# Mutating a minibinder against methyltransferase type 11

The target is methyltransferase type 11 from Acidobacteriota.

Target sequence: MWVSVPQLHAPFARYFRRRRFRWLAQIFSIGPQTTILDLGGYEYYWSYLDQRPRVTIVNLDLGGSHTSNFCWLAADARKLPFLDRSFDVVFANSIIEHVGDQESRYRFAREVERVGRSYYIQTPNYWFPFEPHLLTPFIHFFPTRLKKILLRNFTVWGLLVRPTRQGCEEFVRDVRLLNAKELQELFPKARIHRERFLGFTKSLIAVSREQGQEPGM

Starting minibinder: MPRPLTPSERAFARYKARFDRSLERGAPFAIAFYILRYMERIARDDERLRRRARRLSYQLAGHFFN

Modelled complex:
Amino acid sequence: MWVSVPQLHAPFARYFRRRRFRWLAQIFSIGPQTTILDLGGYEYYWSYLDQRPRVTIVNLDLGGSHTSNFCWLAADARKLPFLDRSFDVVFANSIIEHVGDQESRYRFAREVERVGRSYYIQTPNYWFPFEPHLLTPFIHFFPTRLKKILLRNFTVWGLLVRPTRQGCEEFVRDVRLLNAKELQELFPKARIHRERFLGFTKSLIAVSREQGQEPGM
Amino acid sequence: MPRPLTPSERAFARYKARFDRSLERGAPFAIAFYILRYMERIARDDERLRRRARRLSYQLAGHFFN
Repeated sequence: MWVSVPQLHAPFARYFRRRRFRWLAQIFSIGPQTTILDLGGYEYYWSYLDQRPRVTIVNLDLGGSHTSNFCWLAADARKLPFLDRSFDVVFANSIIEHVGDQESRYRFAREVERVGRSYYIQTPNYWFPFEPHLLTPFIHFFPTRLKKILLRNFTVWGLLVRPTRQGCEEFVRDVRLLNAKELQELFPKARIHRERFLGFTKSLIAVSREQGQEPGM
Repeated sequence: MPRPLTPSERAFARYKARFDRSLERGAPFAIAFYILRYMERIARDDERLRRRARRLSYQLAGHFFN
């Protein structure tokens, strides 16, 4: 009885992740000496790159050991323990929608811009018709009160996890998707790249490069 | 200097590595989900680990889509 809807999505997500990392490597000319700060990421994602950059991963939960060429550090992404411009690139995949209220988002954005010479900040698009945390279309467009009621029994996530009422309340508080305008406001100097799927914008990526040259010059 | 990990933190880190490897290898959602449920039990009495486990619950879904 191992049938799982999410199993049909694993190659799908892997495809988009592979494409993102190839693009990342291209736009930042990543090499072995490139220093990268990965906010809330996973060590295995970096296996998509043959360039083997020097990656520091920040988590709220410190794993406590260095098991490879990666460095793990427990830190709050809204107040990072690094000097200005300590990293060539700051990378975050699906983190900013979880950092809290608007003030927390501004603090996160300012810290990204402070510690990195360049940055690449990905987040799911609010306007995409599928809510990726709940694995369910359209649910994120419902009013908060109705969404709280529907989460347990009318979302794939809710059917699998069986959250309590408190768990549903926590989800609604902890997950707030952004649109392109909101992401641009947080990163005024960034170019907002739109990751497309079947005519829809699936993800938004705020990109900034320090070098000052426009692509194609 | 980093402090030594507690037994719960070490156990959590071990199962986190298993969780990550299961996702990387394309294991069925059910396998990753069972590992996550065990991590939630390990995290029961440590607020830092509880917050981490909650975020992994959201990230598990995102792995298969995002």

All structures and binding outcomes here are computed predictions, not measurements.

## Design 1: F33I

Here F33I raises predicted binding. In the binder's second helix, F33 rests against target L160 and V161, which the smaller isoleucine only grazes. Elsewhere, binder R54 gains contact with target G167. A less bulky side chain may let the binder settle better. F33I is carried forward.

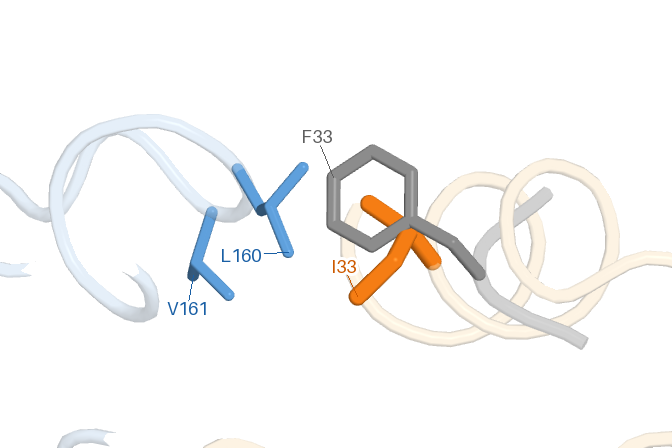
F33I beside target L160 and V161, with the old side chain gray, the new one orange and target residues blue. These views use one predicted model apiece and draw its polar contacts as dashes; the text follows the consensus of the predictions, so the two can differ.

## Design 2: R51N

I'd call R51N neutral for predicted binding. In the binder's third helix, R51 forms a salt bridge with target D174 but also lies near the positive target R173. Asparagine gives up both and just brushes target E170, while the binder shifts. The lost attraction and repulsion may cancel.

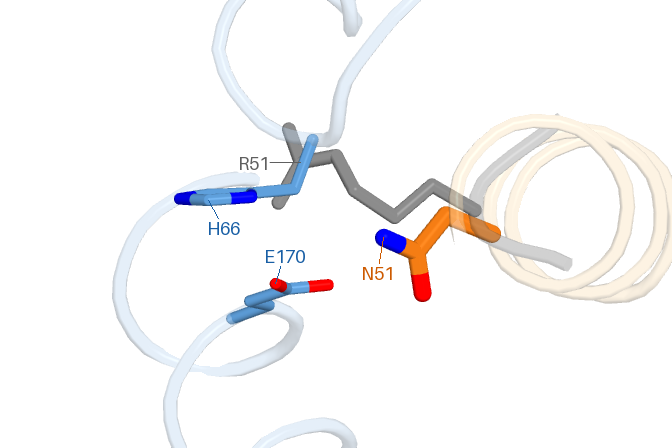
R51N near target H66 and E170, with the old binder overlaid on the new pose.

## Design 3: R51M

Predicted binding for the R51M variant seems level with the running best. Methionine also removes the charge and hardly reaches target E170, while binder E47 gains a hydrogen bond to target Q166. With polar and nonpolar replacements both tolerated, R51 looks dispensable, though it stays.

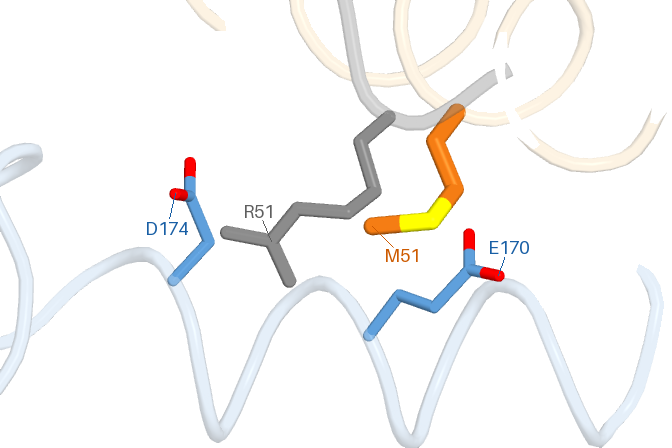
R51M near target E170 and D174.

## Design 4: H63Q

Here H63Q keeps modelled binding steady. Both residues at this third-helix position make a backbone hydrogen bond to target R17. Glutamine trades histidine's packing against target Y42 and Y45 for a hydrogen bond to the backbone of target N93. The exchange appears even, and H63 remains.

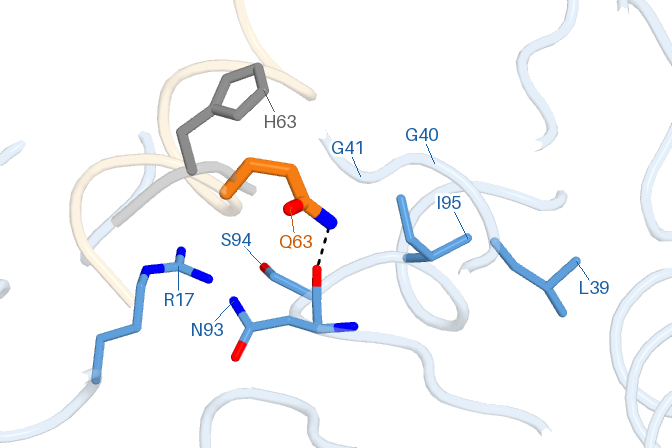
H63Q near target R17, N93 and S94, with the old binder overlaid on the new pose.

## Design 5: R37E

I'd call R37E a loser for predicted binding. From the second helix, R37 lightly touches target L160, V161 and R162, whereas glutamate finds no lasting partner. Arginine's longer reach may matter, but such faint contacts explain little. R37 is retained.

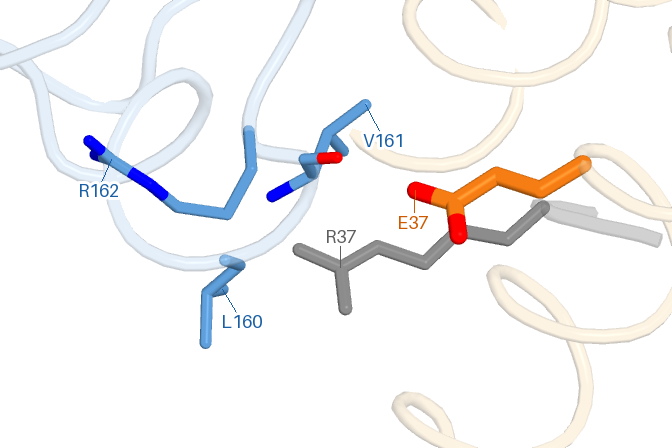
R37E beside target L160, V161 and R162.

## Design 6: R52E

Computed binding strength for R52E seems lower than for the running best. R52, in the third helix, forms a salt bridge with target D61. Glutamate lies against target L60 instead, and the binder moves. An acid probably sits poorly near the target's negative D61, and the mutation is dropped.

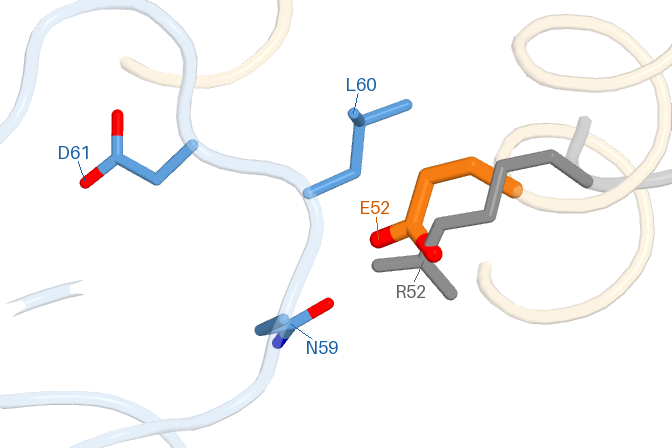
R52E beside target N59, L60 and D61.

## Design 7: N66Q

Here N66Q leaves predicted binding about the same. The binder's last residue keeps its backbone hydrogen bond to target R20 and swaps a bond to target S94 for one to Q122. Glutamine also rests against target P124 and P132, without evident benefit, so it is not adopted.

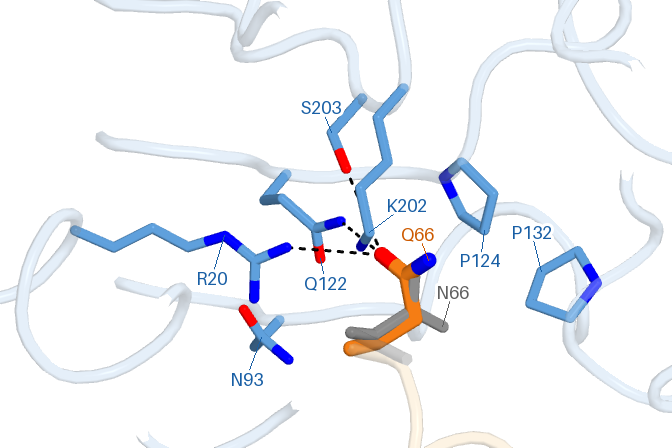
N66Q among target R20, Q122, P124 and P132.

## Design 8: L5F/Y58R/F65R

I'd call L5F/Y58R/F65R a loser by a wide margin for predicted binding. Beforehand, binder L5, in the opening loop, touches target L62. In the third helix, Y58 nestles among target H98, H133, W157, F171 and V175, while F65 meets target F130 and L135.

The mutant cannot be placed reliably on the target, so its contacts are unknown. Putting charges into two largely nonpolar sites is a plausible cause, but no single mutation can be blamed. All three are discarded.

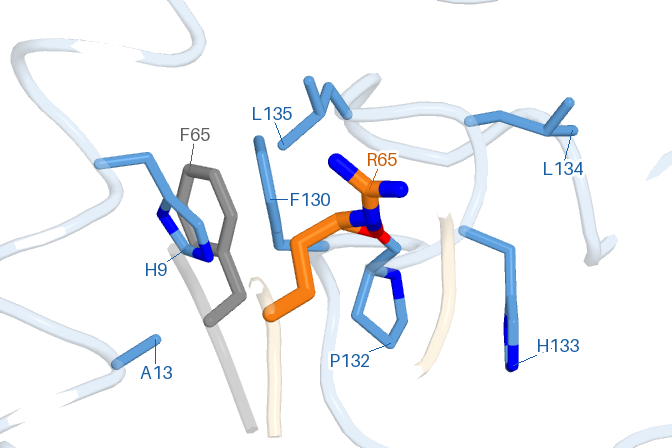
F65R near target F130, P132, H133 and L135.

## Design 9: S57W/G62E

Modelled binding for S57W/G62E seems stronger than for the running best. Both positions lie in the third helix. Binder S57 has a backbone hydrogen bond to target W157, whereas tryptophan spreads across target L135, W157 and V161 and bonds to the backbone of target H133.

Binder G62 scarcely reaches target R17, while glutamate hydrogen-bonds to target S94, despite the negative target E97 nearby. The binder also shifts. Either mutation could supply the gain, and both are carried forward.

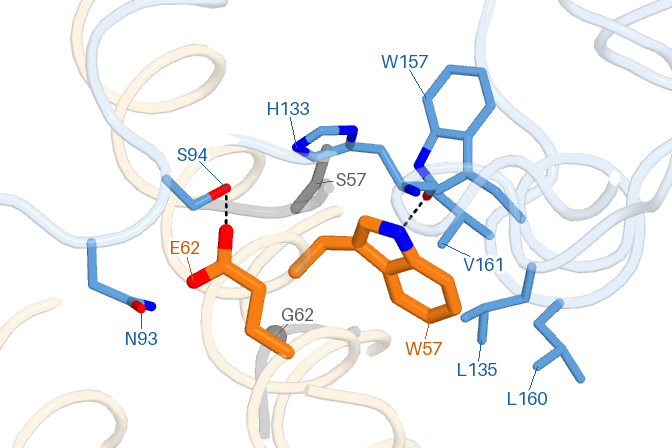
S57W/G62E with target S94, H133, L135, W157 and V161.

## Design 10: E47A/R52K/W57L

Here E47A/R52K/W57L lowers predicted binding. Along the third helix, alanine removes a negative charge near target E170, and lysine loses arginine's contact with target D61. Leucine retains only target W157 among tryptophan's partners. The lost contacts may outweigh any relief of repulsion, and the set is rejected.

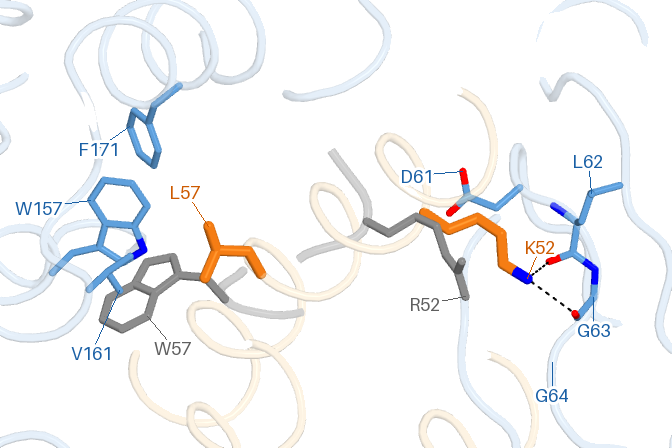
W57L and R52K with target D61, W157, V161 and F171.

## Design 11: W57S/Q59R

I'd call W57S/Q59R neutral for modelled binding. Serine touches only target W157. Nearby, binder R59 keeps glutamine's contact with target Y42 and adds a hydrogen bond to target Y44. Either arginine compensates or the binder's tryptophan matters less than its contacts suggest. The running best is unchanged.

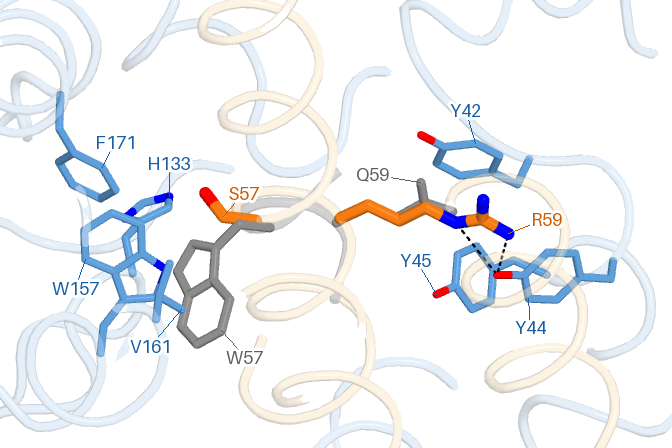
W57S/Q59R with target Y42, Y44, H133 and W157.

## Design 12: E24D/E47L/F64H

Predicted binding for E24D/E47L/F64H seems on a par with the running best. In the first helix, D24 preserves contact with target Y44. In the third, L47 removes the charge near target E170 without finding a partner, and H64 exchanges packing on target A10 for glancing contacts with target P6, H9 and A13. The binder repositions, apparently accommodating the changes, but none is kept.

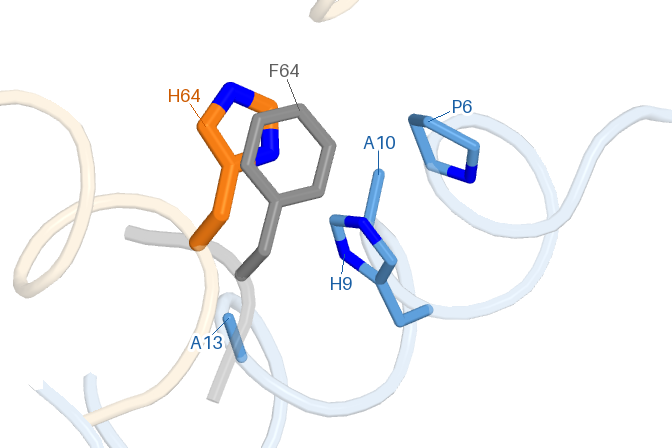
F64H near target P6, H9, A10 and A13.

## Design 13: R55S

Here R55S holds computed binding steady. R55, in the third helix, only skims target L60 and H98, and serine makes no stable contact. There is probably little to lose in this pose. R55 stays.

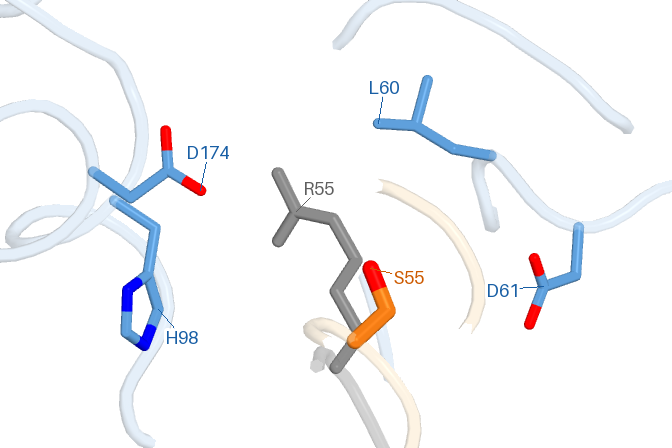
R55S near target L60, D61, H98 and D174.

## Design 14: R37K

I'd call R37K a draw for predicted binding. Arginine now grazes target L160, and lysine grazes both L160 and V161. Together with R37E, this suggests that a long, positive side chain suits the position, though no salt bridge explains why. Arginine remains.

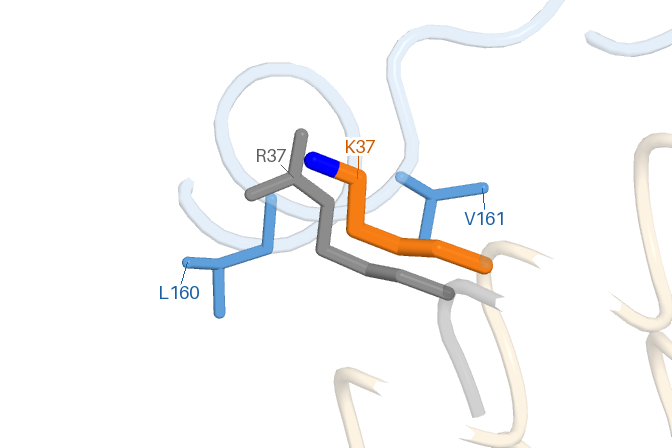
R37K beside target L160 and V161.

## Design 15: N66I

Expected binding strength for N66I seems higher than for the running best. Asparagine hydrogen-bonds to target R20, Q122 and K202. Isoleucine holds R20 and K202 through backbone bonds while fitting against target S94, P124, P132 and H133. Glutamine also reaches those prolines without a gain, so a branched, nonpolar side chain may be what helps. N66I is carried forward.

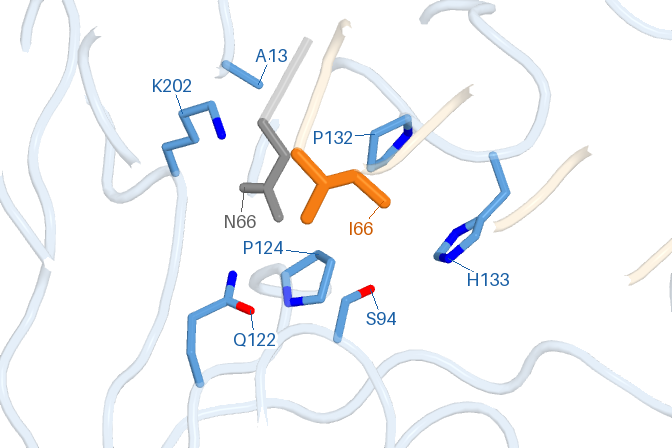
N66I among target S94, P124, P132, H133 and K202.

## Design 16: E40R

Here E40R makes little difference to predicted binding. Both side chains lean from the second helix onto target V161, a nonpolar contact presumably indifferent to charge. Elsewhere, packing is gained and lost, and binder R50 loses its salt bridge to target E170. The mutation is not kept.

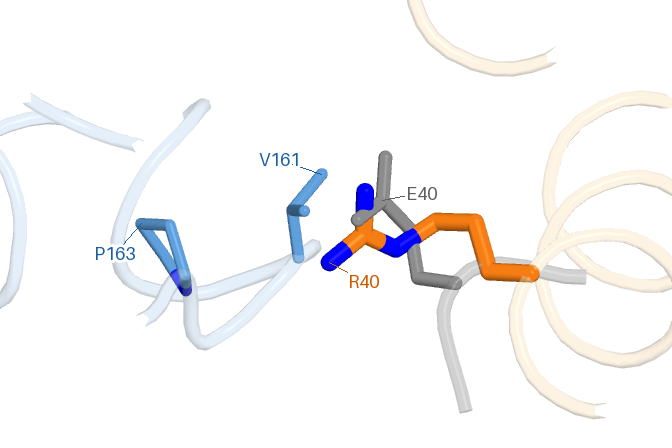
E40R beside target V161 and P163.

## Design 17: I35L/E40T/W57S

I'd call I35L/E40T/W57S a winner for predicted binding. Binder position 35, in the second helix, has no persistent target contact before or after. T40 touches target P163 as well as V161, and binder I33 and L36 also close onto V161. Serine at 57 gives up tryptophan's broad packing but hydrogen-bonds to target W157.

A snugger second helix may explain the gain, though the mutations' shares cannot be separated. All three are carried forward.

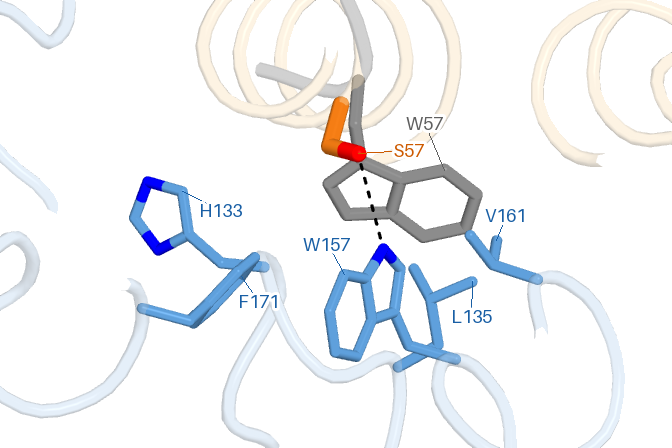
W57S with target H133, L135, W157, V161 and F171.

## Design 18: I66N

Modelled binding for I66N seems weaker than for the running best. Asparagine hydrogen-bonds to target R20 and K202 but loses isoleucine's packing against target S94, P124, P132 and H133. Binder F65 also loses its backbone bond to target K202. This reversal supports the value of nonpolar packing at the terminus, and I66 stays.

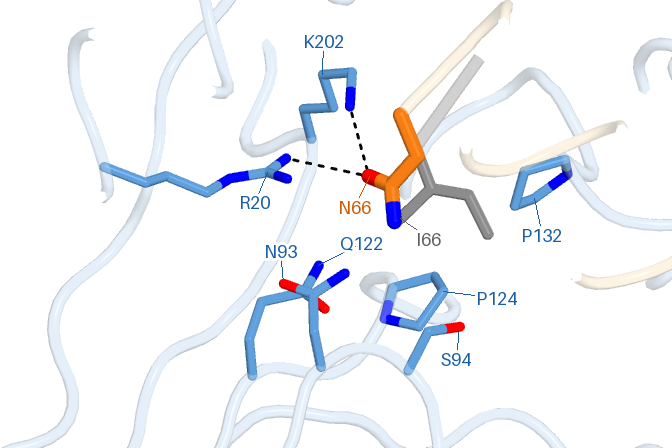
I66N among target R20, P124, P132 and K202.

## The final design

Design 17 is the best overall, with far better predicted binding than the start and a confidently modelled interface. It carries F33I/I35L/E40T/G62E/N66I, with position 57 back to serine.

Final sequence: MPRPLTPSERAFARYKARFDRSLERGAPFAIAIYLLRYMTRIARDDERLRRRARRLSYQLAEHFFI

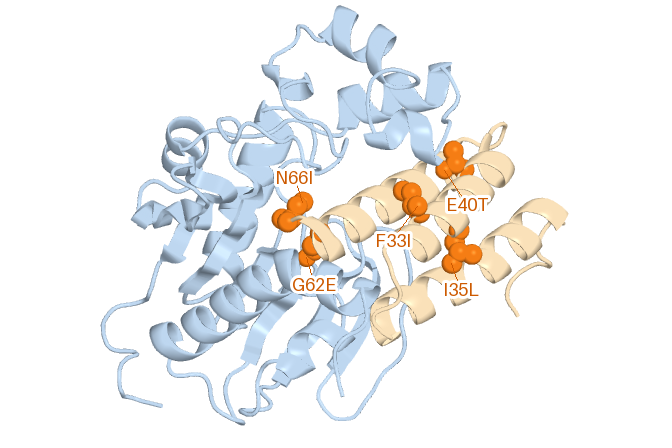
The final complex, with the target pale blue, the binder pale orange and side chains that differ from the start as orange spheres.

## What this target wants from a binder

The predictions favor an interface carried by the binder's third helix and terminus. Aromatic Y58 sits among target H98, H133, F171 and V175, and F65 lies against target F130 and L135. At position 66, isoleucine beside target P124 and P132 is the best-supported choice, tested in both directions.

Polar contacts surround this packing. Binder R50 and R54 pair with the target's acidic E170/D174 patch, while binder S57, Q59, E62 and H63 hydrogen-bond to target W157, Y44, N93 and Y45, respectively. E62 is never tested alone, and position 57 need not be large.

In the second helix, the predictions favor isoleucine over phenylalanine at 33, and arginine or lysine at 37. Binder L36 and T40 help cover target V161, though their individual worth is untested.

The changes to avoid, on these predictions, are glutamate at binder positions 37 or 52, a return to asparagine at 66, the E47A/R52K/W57L combination and, above all, the combination that puts arginines in place of Y58 and F65.